Fitting a helical minibinder to an HscB co-chaperone

How does a small protein cover an oily surface with charged groups all around it? That is the problem posed by this site on the co-chaperone protein HscB homolog from Gammaproteobacteria, where methionines, a leucine and a phenylalanine lie close to arginines and acidic side chains. Burying nonpolar groups pays, but burying a charge without a partner is costly. All structures and binding effects described here come from computation, and none has been measured.

The target sequence is: MIDFDYFALFGVPPVFTQDLATLKARYLELQQTMHPDNFVNALAHERQLAISYAAAVNEAIKILSCPLQRAIYLLKIKGVDTESETDTQMPMAFLAEQMELREQLMDVSDESERITLENKINDAWQACEKGLTQTLDATPTDLPAARLWVRKMQFYARLREEVQLCLC

The starting design, an 87-residue minibinder, is: SSYTLDDVLSLFQRAHALKLRTIAAYFEALEAEEEADDDDDEEEAARFRREVEVYRDAIAELAWLMRQFIRYMDEDYEEERRRRRRR

Computed backbone of the complex, before any changes:
């Protein structure tokens, strides 16, 4: 269980939709409050608390800046586990699409094909972002549907990494 | 949008074939990483280390896909068996 609410730490609402420029600005503000000169005369336990706080700020920007990690974190604070390898039943159309994409990745023979495939994977990633907005930012929140979108997004994240390494 | 048992079986067989090709690529990348290390080419070695990790994860995902295709074939068999008993 996470003791810190990263959304509160950054002064942003606890929702999926976030503005990256706002998150970056808040991160830079928080970094200035942690400047070492502010702790020159601090006691040992106060310096340890500052180290822990700085670690939390760095973790928070990492989690909140990535749509997938943000969704996982938001589901986690709502009590939904997405981190264990659960045998979630996925639609057959999704499974068939995954097979097609992975075969295409293995068979890529030139940069034009790689870019075309990368664009297809990025479009699928963006569709997951839209699905998470529609489920996590809805009233009431559709947690089961959001969990499924996170699971799909995890597959597309791996495909995105793989397509960047794809060599003829 | 509906998938026959023959379609799912074909997907399973294709996943198995792709998994074998990915395992071969995994071992090629692993061997290439060792050669780059032996030549003190850290940049090249790091590139192959990243490939090894990507292929390892891909092998695991293909194994997972194969399990899902088996699950769909088993569930279709069980549902058909239940329908026959209800009639």
């Amino acid at each position: 269980m996470i003791d810190f609410d990263y959304f509160a730490l950054f002064g942003v609402p606890p929702v999926f939709t976030q503005d990256l420029a706002t998150l970056k600005a808040r991160y830079l503000e928080l970094q200035q409050t942690m400047h070492p000169d502010n702790f020159v005369n601090a006691l040992a336990h106060e310096r340890q608390l500052a180290i822990s706080y700085a670690a939390a700020v760095n973790e928070a920007i990492k989690i909140l800046s990535c749509p997938l990690q943000r969704a996982i974190y938001l589901l986690k604070i709502k009590g939904v586990d997405t981190e264990s390898e659960t045998d979630t039943q996925m639609p057959m159309a999704f499974l068939a699409e995954q097979m097609e994409l992975r075969e295409q990745l293995m068979d890529v023979s030139d940069e034009s094909e790689r870019i075309t495939l990368e664009n297809k994977i990025n479009d699928a990633w963006q569709a997951c972002e839209k699905g998470l907005t529609q489920t996590l930012d809805a009233t009431p929140t559709d947690l089961p549907a959001a969990r499924l979108w996170v699971r799909k997004m995890q597959f597309y994240a791996r495909l995105r990494e793989e397509v960047q390494l794809c060599l003829c | 949008s509906s998938y026959t048992l023959d379609d799912v079986l074909s997907l399973f067989q294709r996943a198995h074939a792709l998994k074998l090709r990915t395992i071969a690529a995994y071992f090629e990348a692993l061997e290439a990483e060792e050669e780059a290390d032996d030549d003190d080419d850290e940049e090249e070695a790091a590139r192959f280390r990243r490939e090894v990790e990507v292929y390892r994860d891909a092998i695991a995902e293909l194994a997972w896909l194969m399990r899902q295709f088996i699950r769909y074939m088993d569930e279709d068999y069980e549902e058909e068996r239940r329908r026959r008993r209800r009639r």

Binder helix 1 lies along the target from M92 to D107. Binder helix 2 runs from target L165 past R158 and F155 to the loop around D87. Every swap is in the binder, and each variant is made from, and compared with, the best design so far.

Q: What happens with V to Y at position 54, F to Q at 69 and Y to D at 72?

A: The modelled interface deteriorates severely, and no reliable binding pose emerges. Beforehand, V54 rests against target E161, E162 and L165, F69 covers M92, L95 and M99, and Y72 touches M92 and L95 while hydrogen bonding to the M90 backbone. Putting polar groups on that oily patch is a plausible cause, as is crowding at 54, but the effects cannot be separated.

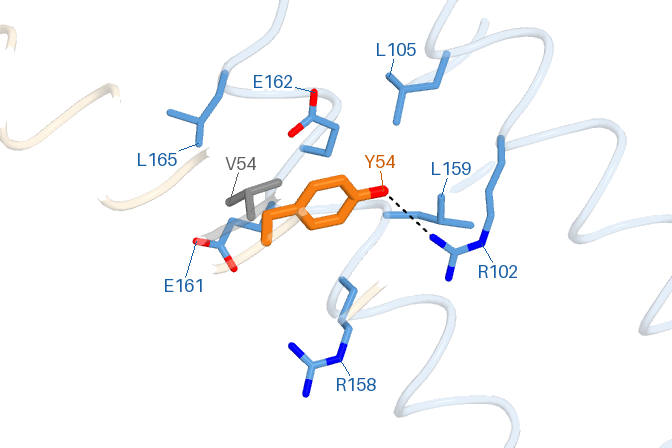
V to Y at position 54 near target E161, E162 and L165, with the old side chain gray, the new one orange and target residues blue. Only one of the repeated predictions is pictured each time, with dashes for its possible hydrogen bonds; some don't hold up in repeat predictions, and the text doesn't count them.

Q: What about W to F at position 64, in helix 2?

A: Predicted binding is improved. The phenylalanine keeps the tryptophan's contacts with target M90 and F155 but gives up L95. Elsewhere, binder D57 and R67 gain salt bridges to target R158 and D87, and binder Q68 hydrogen bonds to the T88 backbone. The smaller ring may let the helix settle more closely. This variant becomes the best design so far.

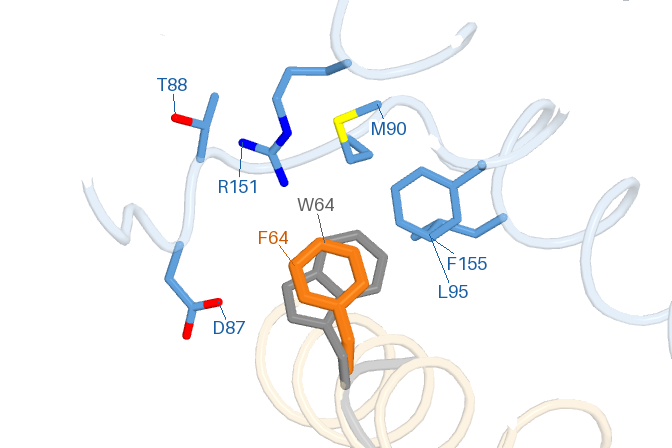
W to F at position 64, with target M90, L95 and F155.

Q: How do L to M at position 11, A to E at 15 and R to W at 50 fare?

A: The combination is predicted to be strongly deleterious. Residue 11 shifts from target A96 and M99 to M92 and A96, and residue 50 goes from grazing L165 to lying against Q164 and L165. E15 puts a carboxylate against target M99, where alanine offered a methyl group, and binder L65 loses Q98 and M99. Charge on the methionine is a reasonable suspect, though untested alone.

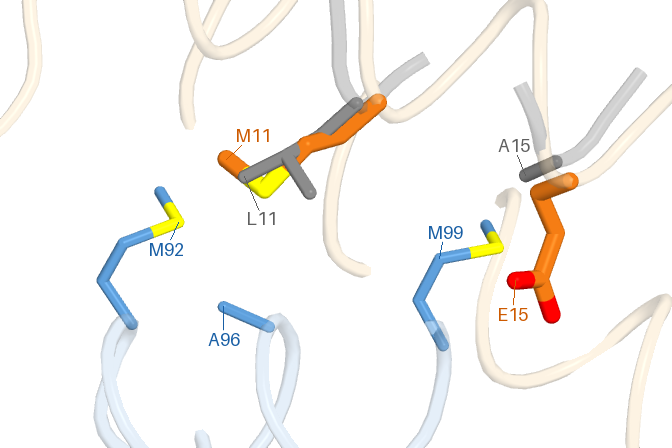
L to M at position 11 and A to E at 15, with target M92, A96 and M99.

Q: And L to F at position 18, F to N at 64 and E to K at 75?

A: This variant is predicted to bind much worse. F18 retains target R102 and M106 but loses E103, and binder R21 loses its salt bridge to D107. N64 only brushes F155, where phenylalanine covered both it and M90. Residue 75 goes from grazing Q89 to having no lasting contact. Lost nonpolar cover at 64 probably contributes, although the other swaps may share the blame.

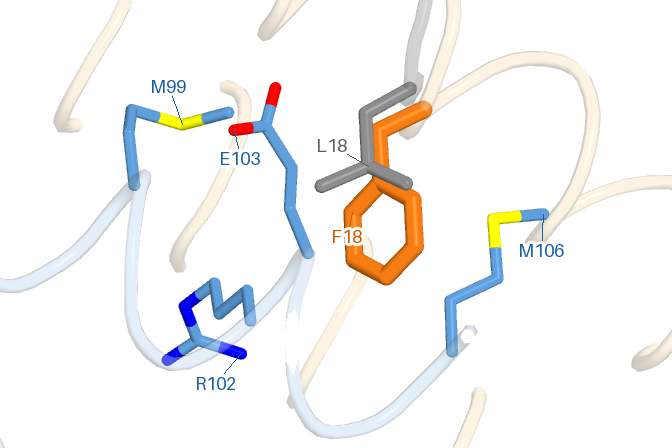
L to F at position 18, with target R102, E103 and M106.

Q: What does R to F at position 47 do?

A: Predicted binding is essentially unchanged. A hydrogen bond to the backbone of target C168 gives way to ring contacts with L165 and C168. At this edge of the site the trade appears even, and R47 stays.

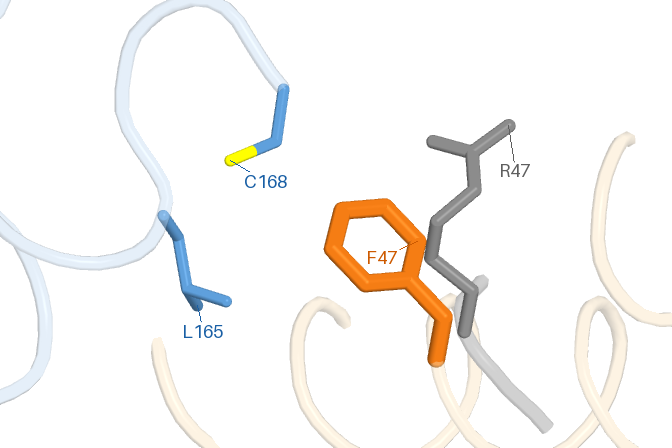
R to F at position 47, with target L165 and C168.

Q: What comes of E to D at position 61, L to F at 65 and Y to Q at 72?

A: The modelled interface improves. D61 keeps the salt bridges to target R102 and R158 and avoids the glutamate's close approach to the like-charged E162. Where leucine touched Q98 and M99, F65 reaches L95, Q98, R102 and F155, a mixed surface that should suit a broad ring. Q72 retains only M92, giving up the tyrosine's other packing and its backbone hydrogen bonds. The gain belongs to the set, and all three swaps are carried forward.

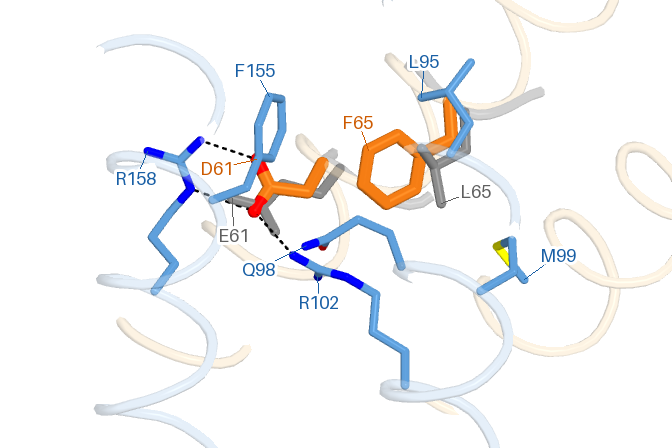
E to D at position 61 and L to F at 65, with target L95, Q98, R102, F155 and R158.

Q: Next, what about F to Y at position 65?

A: The swap is predicted to be neutral. Tyrosine preserves the ring's contacts, adds target M99 and hydrogen bonds to Q98 and R102. Those bonds may only repay the cost of taking the hydroxyl out of water. F65 is retained.

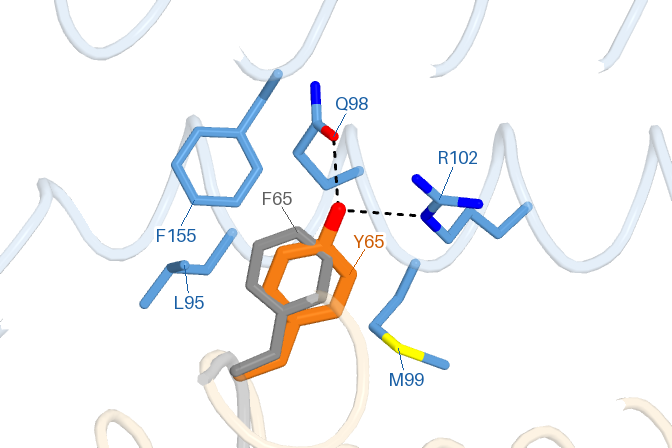
F to Y at position 65, with target L95, Q98, M99, R102 and F155.

Q: What is the effect of D to E at position 61, restoring the original residue?

A: Predicted binding is reduced. Glutamate still forms salt bridges with target R102 and R158 and touches F155, but it lacks aspartate's snug packing against the arginines. Binder F65 also loses R102, and D57 loses R158. Since the charge is the same, the shorter side chain seems to fit better alongside F65. D61 stays.

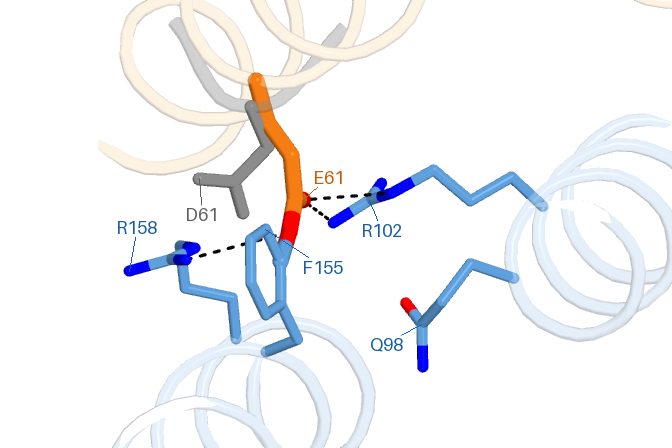
D to E at position 61, with target R102, F155 and R158.

Q: How does R to Q at position 71 turn out?

A: Its computed effect is negligible. Glutamine loses the salt bridge and packing with target D87, keeps the hydrogen bond to its backbone and adds one to Q89. The ion pair on this loop appears dispensable, but with no gain, R71 remains.

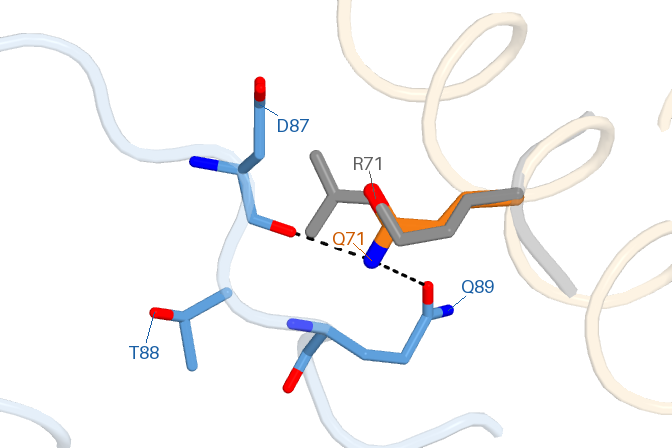
R to Q at position 71, with target D87, T88 and Q89.

Q: And E to H at position 51?

A: The variant is predicted to bind about as well. Both side chains lean on target L165, and binder R50 now touches it too. This contact seems not to depend on a negative charge. E51 is kept.

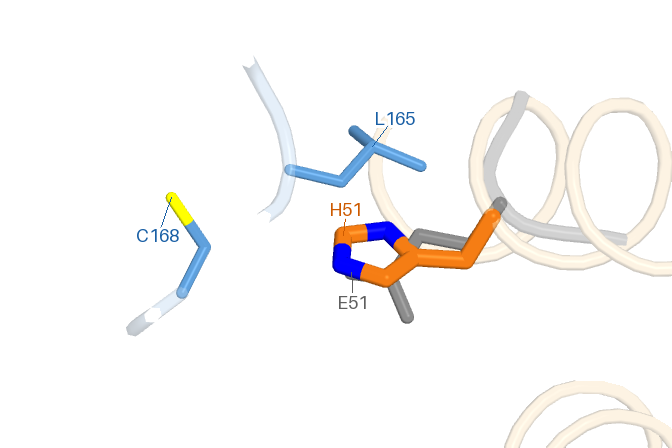
E to H at position 51, with target L165 and C168.

Q: What follows from R to P at position 14, R to I at 47 and E to Y at 51?

A: Together they are computed to be unfavorable. Y51 keeps target L165 and adds hydrogen bonds to the L165 and C168 backbones, while residue 47 loses its faint contact with C168. P14 gives up the salt bridge to E103, and binder Y3 and L11 lose A96 and M99, respectively. Proline lacks the backbone NH that a helix relies on, so distortion of helix 1 is a likely explanation, though no variant isolates it.

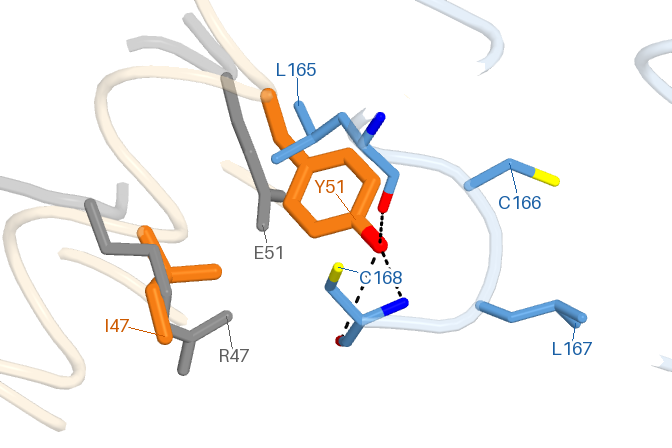
E to Y at position 51 and R to I at 47, with target L165 through C168.

Q: What about R to L at position 47?

A: The modelled interface is neither better nor worse. Leucine rests on target C168, which arginine only grazes in the best design so far. As with phenylalanine, extra nonpolar contact here seems to count for little, so R47 remains.

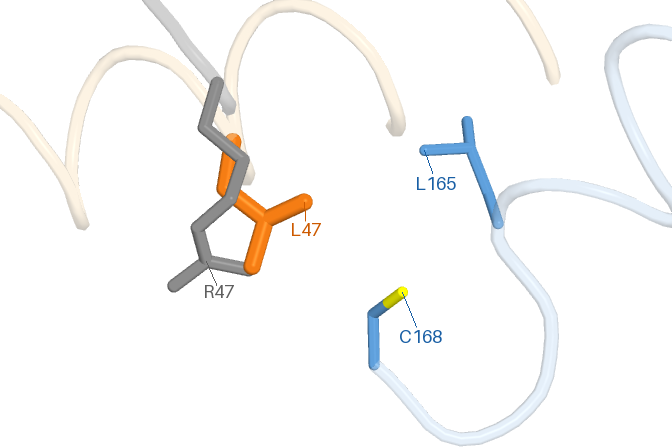
R to L at position 47, with target L165 and C168.

Q: How does Y to F at position 3, in the binder's opening loop, fare?

A: It is predicted to be neutral. Either ring lies on target M92, A93 and A96, which suggests that the hydroxyl adds little. Y3 is retained.

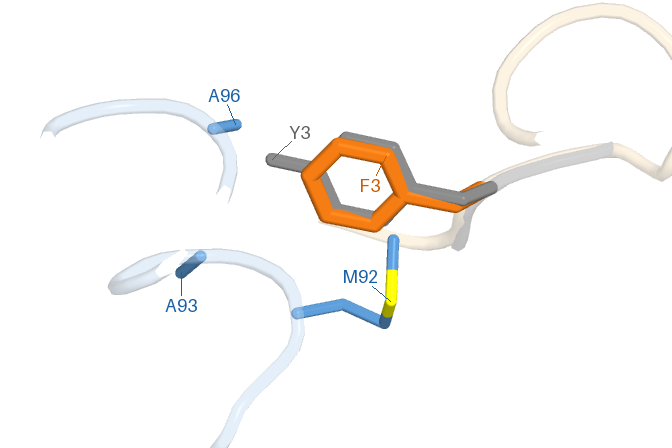
Y to F at position 3, with target M92, A93 and A96.

Q: What happens with R to G at position 71?

A: Predicted binding holds about level. Glycine loses all of arginine's interactions with target D87 and merely brushes Q89. Perhaps those interactions are worth little because water competes for them, although the contacts alone do not explain the tolerance. R71 stays.

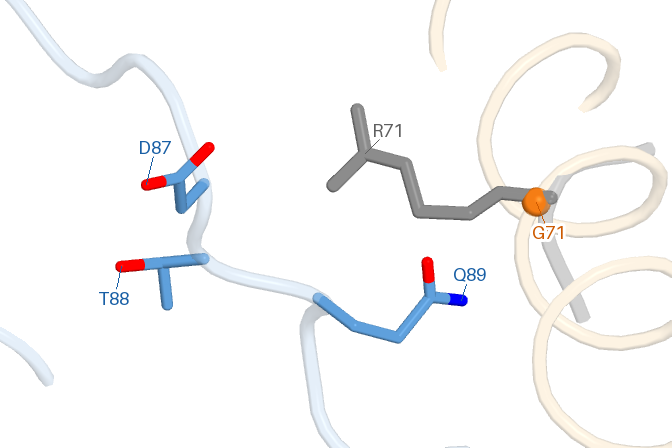
R to G at position 71, with target D87, T88 and Q89.

Q: And Y to W at position 3?

A: The computed outcome is much the same. Tryptophan covers target M92 and A96 but loses A93, so the larger ring finds no additional partner. The swap is not adopted.

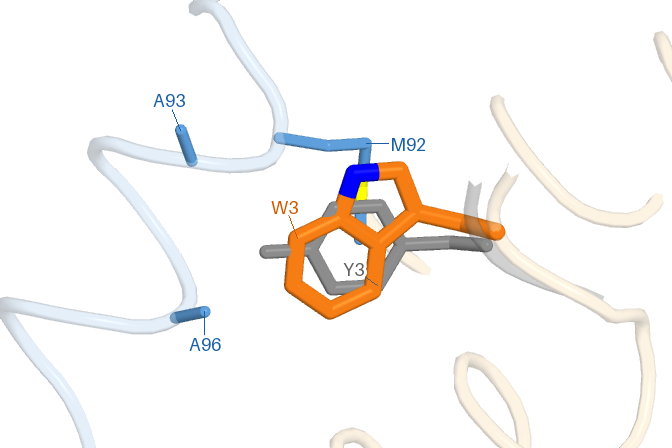
Y to W at position 3, with target M92, A93 and A96.

The best design overall carries E to D at position 61, W to F at 64, L to F at 65 and Y to Q at 72. It is predicted to bind better than the starting design, and its interface is modelled with confidence.

Its sequence is: SSYTLDDVLSLFQRAHALKLRTIAAYFEALEAEEEADDDDDEEEAARFRREVEVYRDAIADLAFFMRQFIRQMDEDYEEERRRRRRR

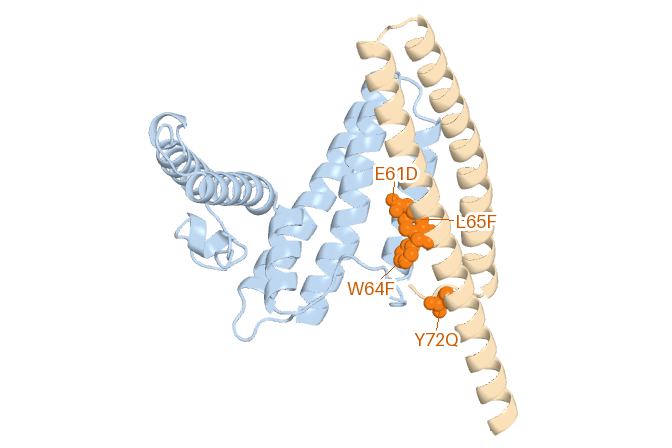
The final complex, with the target pale blue, the binder pale orange and side chains that differ from the start as orange spheres.

For this target, the predictions favor a nonpolar center with well-fitted charges beside it. On binder helix 2, that means phenylalanine at 64 against target M90 and F155, and phenylalanine or tyrosine at 65 against L95, Q98, R102 and F155. Position 61 favors a short aspartate paired with target R102 and R158. Binder F69, L11, A15 and L18 cover the target helix from M92 to M106, with R14 and R21 meeting its E103 and D107, and binder V54 rests by target L165. These residues are sensible to keep, though none was changed alone.

The edges look more forgiving. Any of the aromatic rings tried serves at binder position 3, single swaps at 47, 51 and 71 make little predicted difference, and glutamine is accommodated at 72. The predictions argue against glutamate at 61 beside F65. More tentatively, since the evidence comes from combined swaps, they argue against proline in helix 1 and against polar or charged side chains at 15, 64 and 69, which face the target's methionines.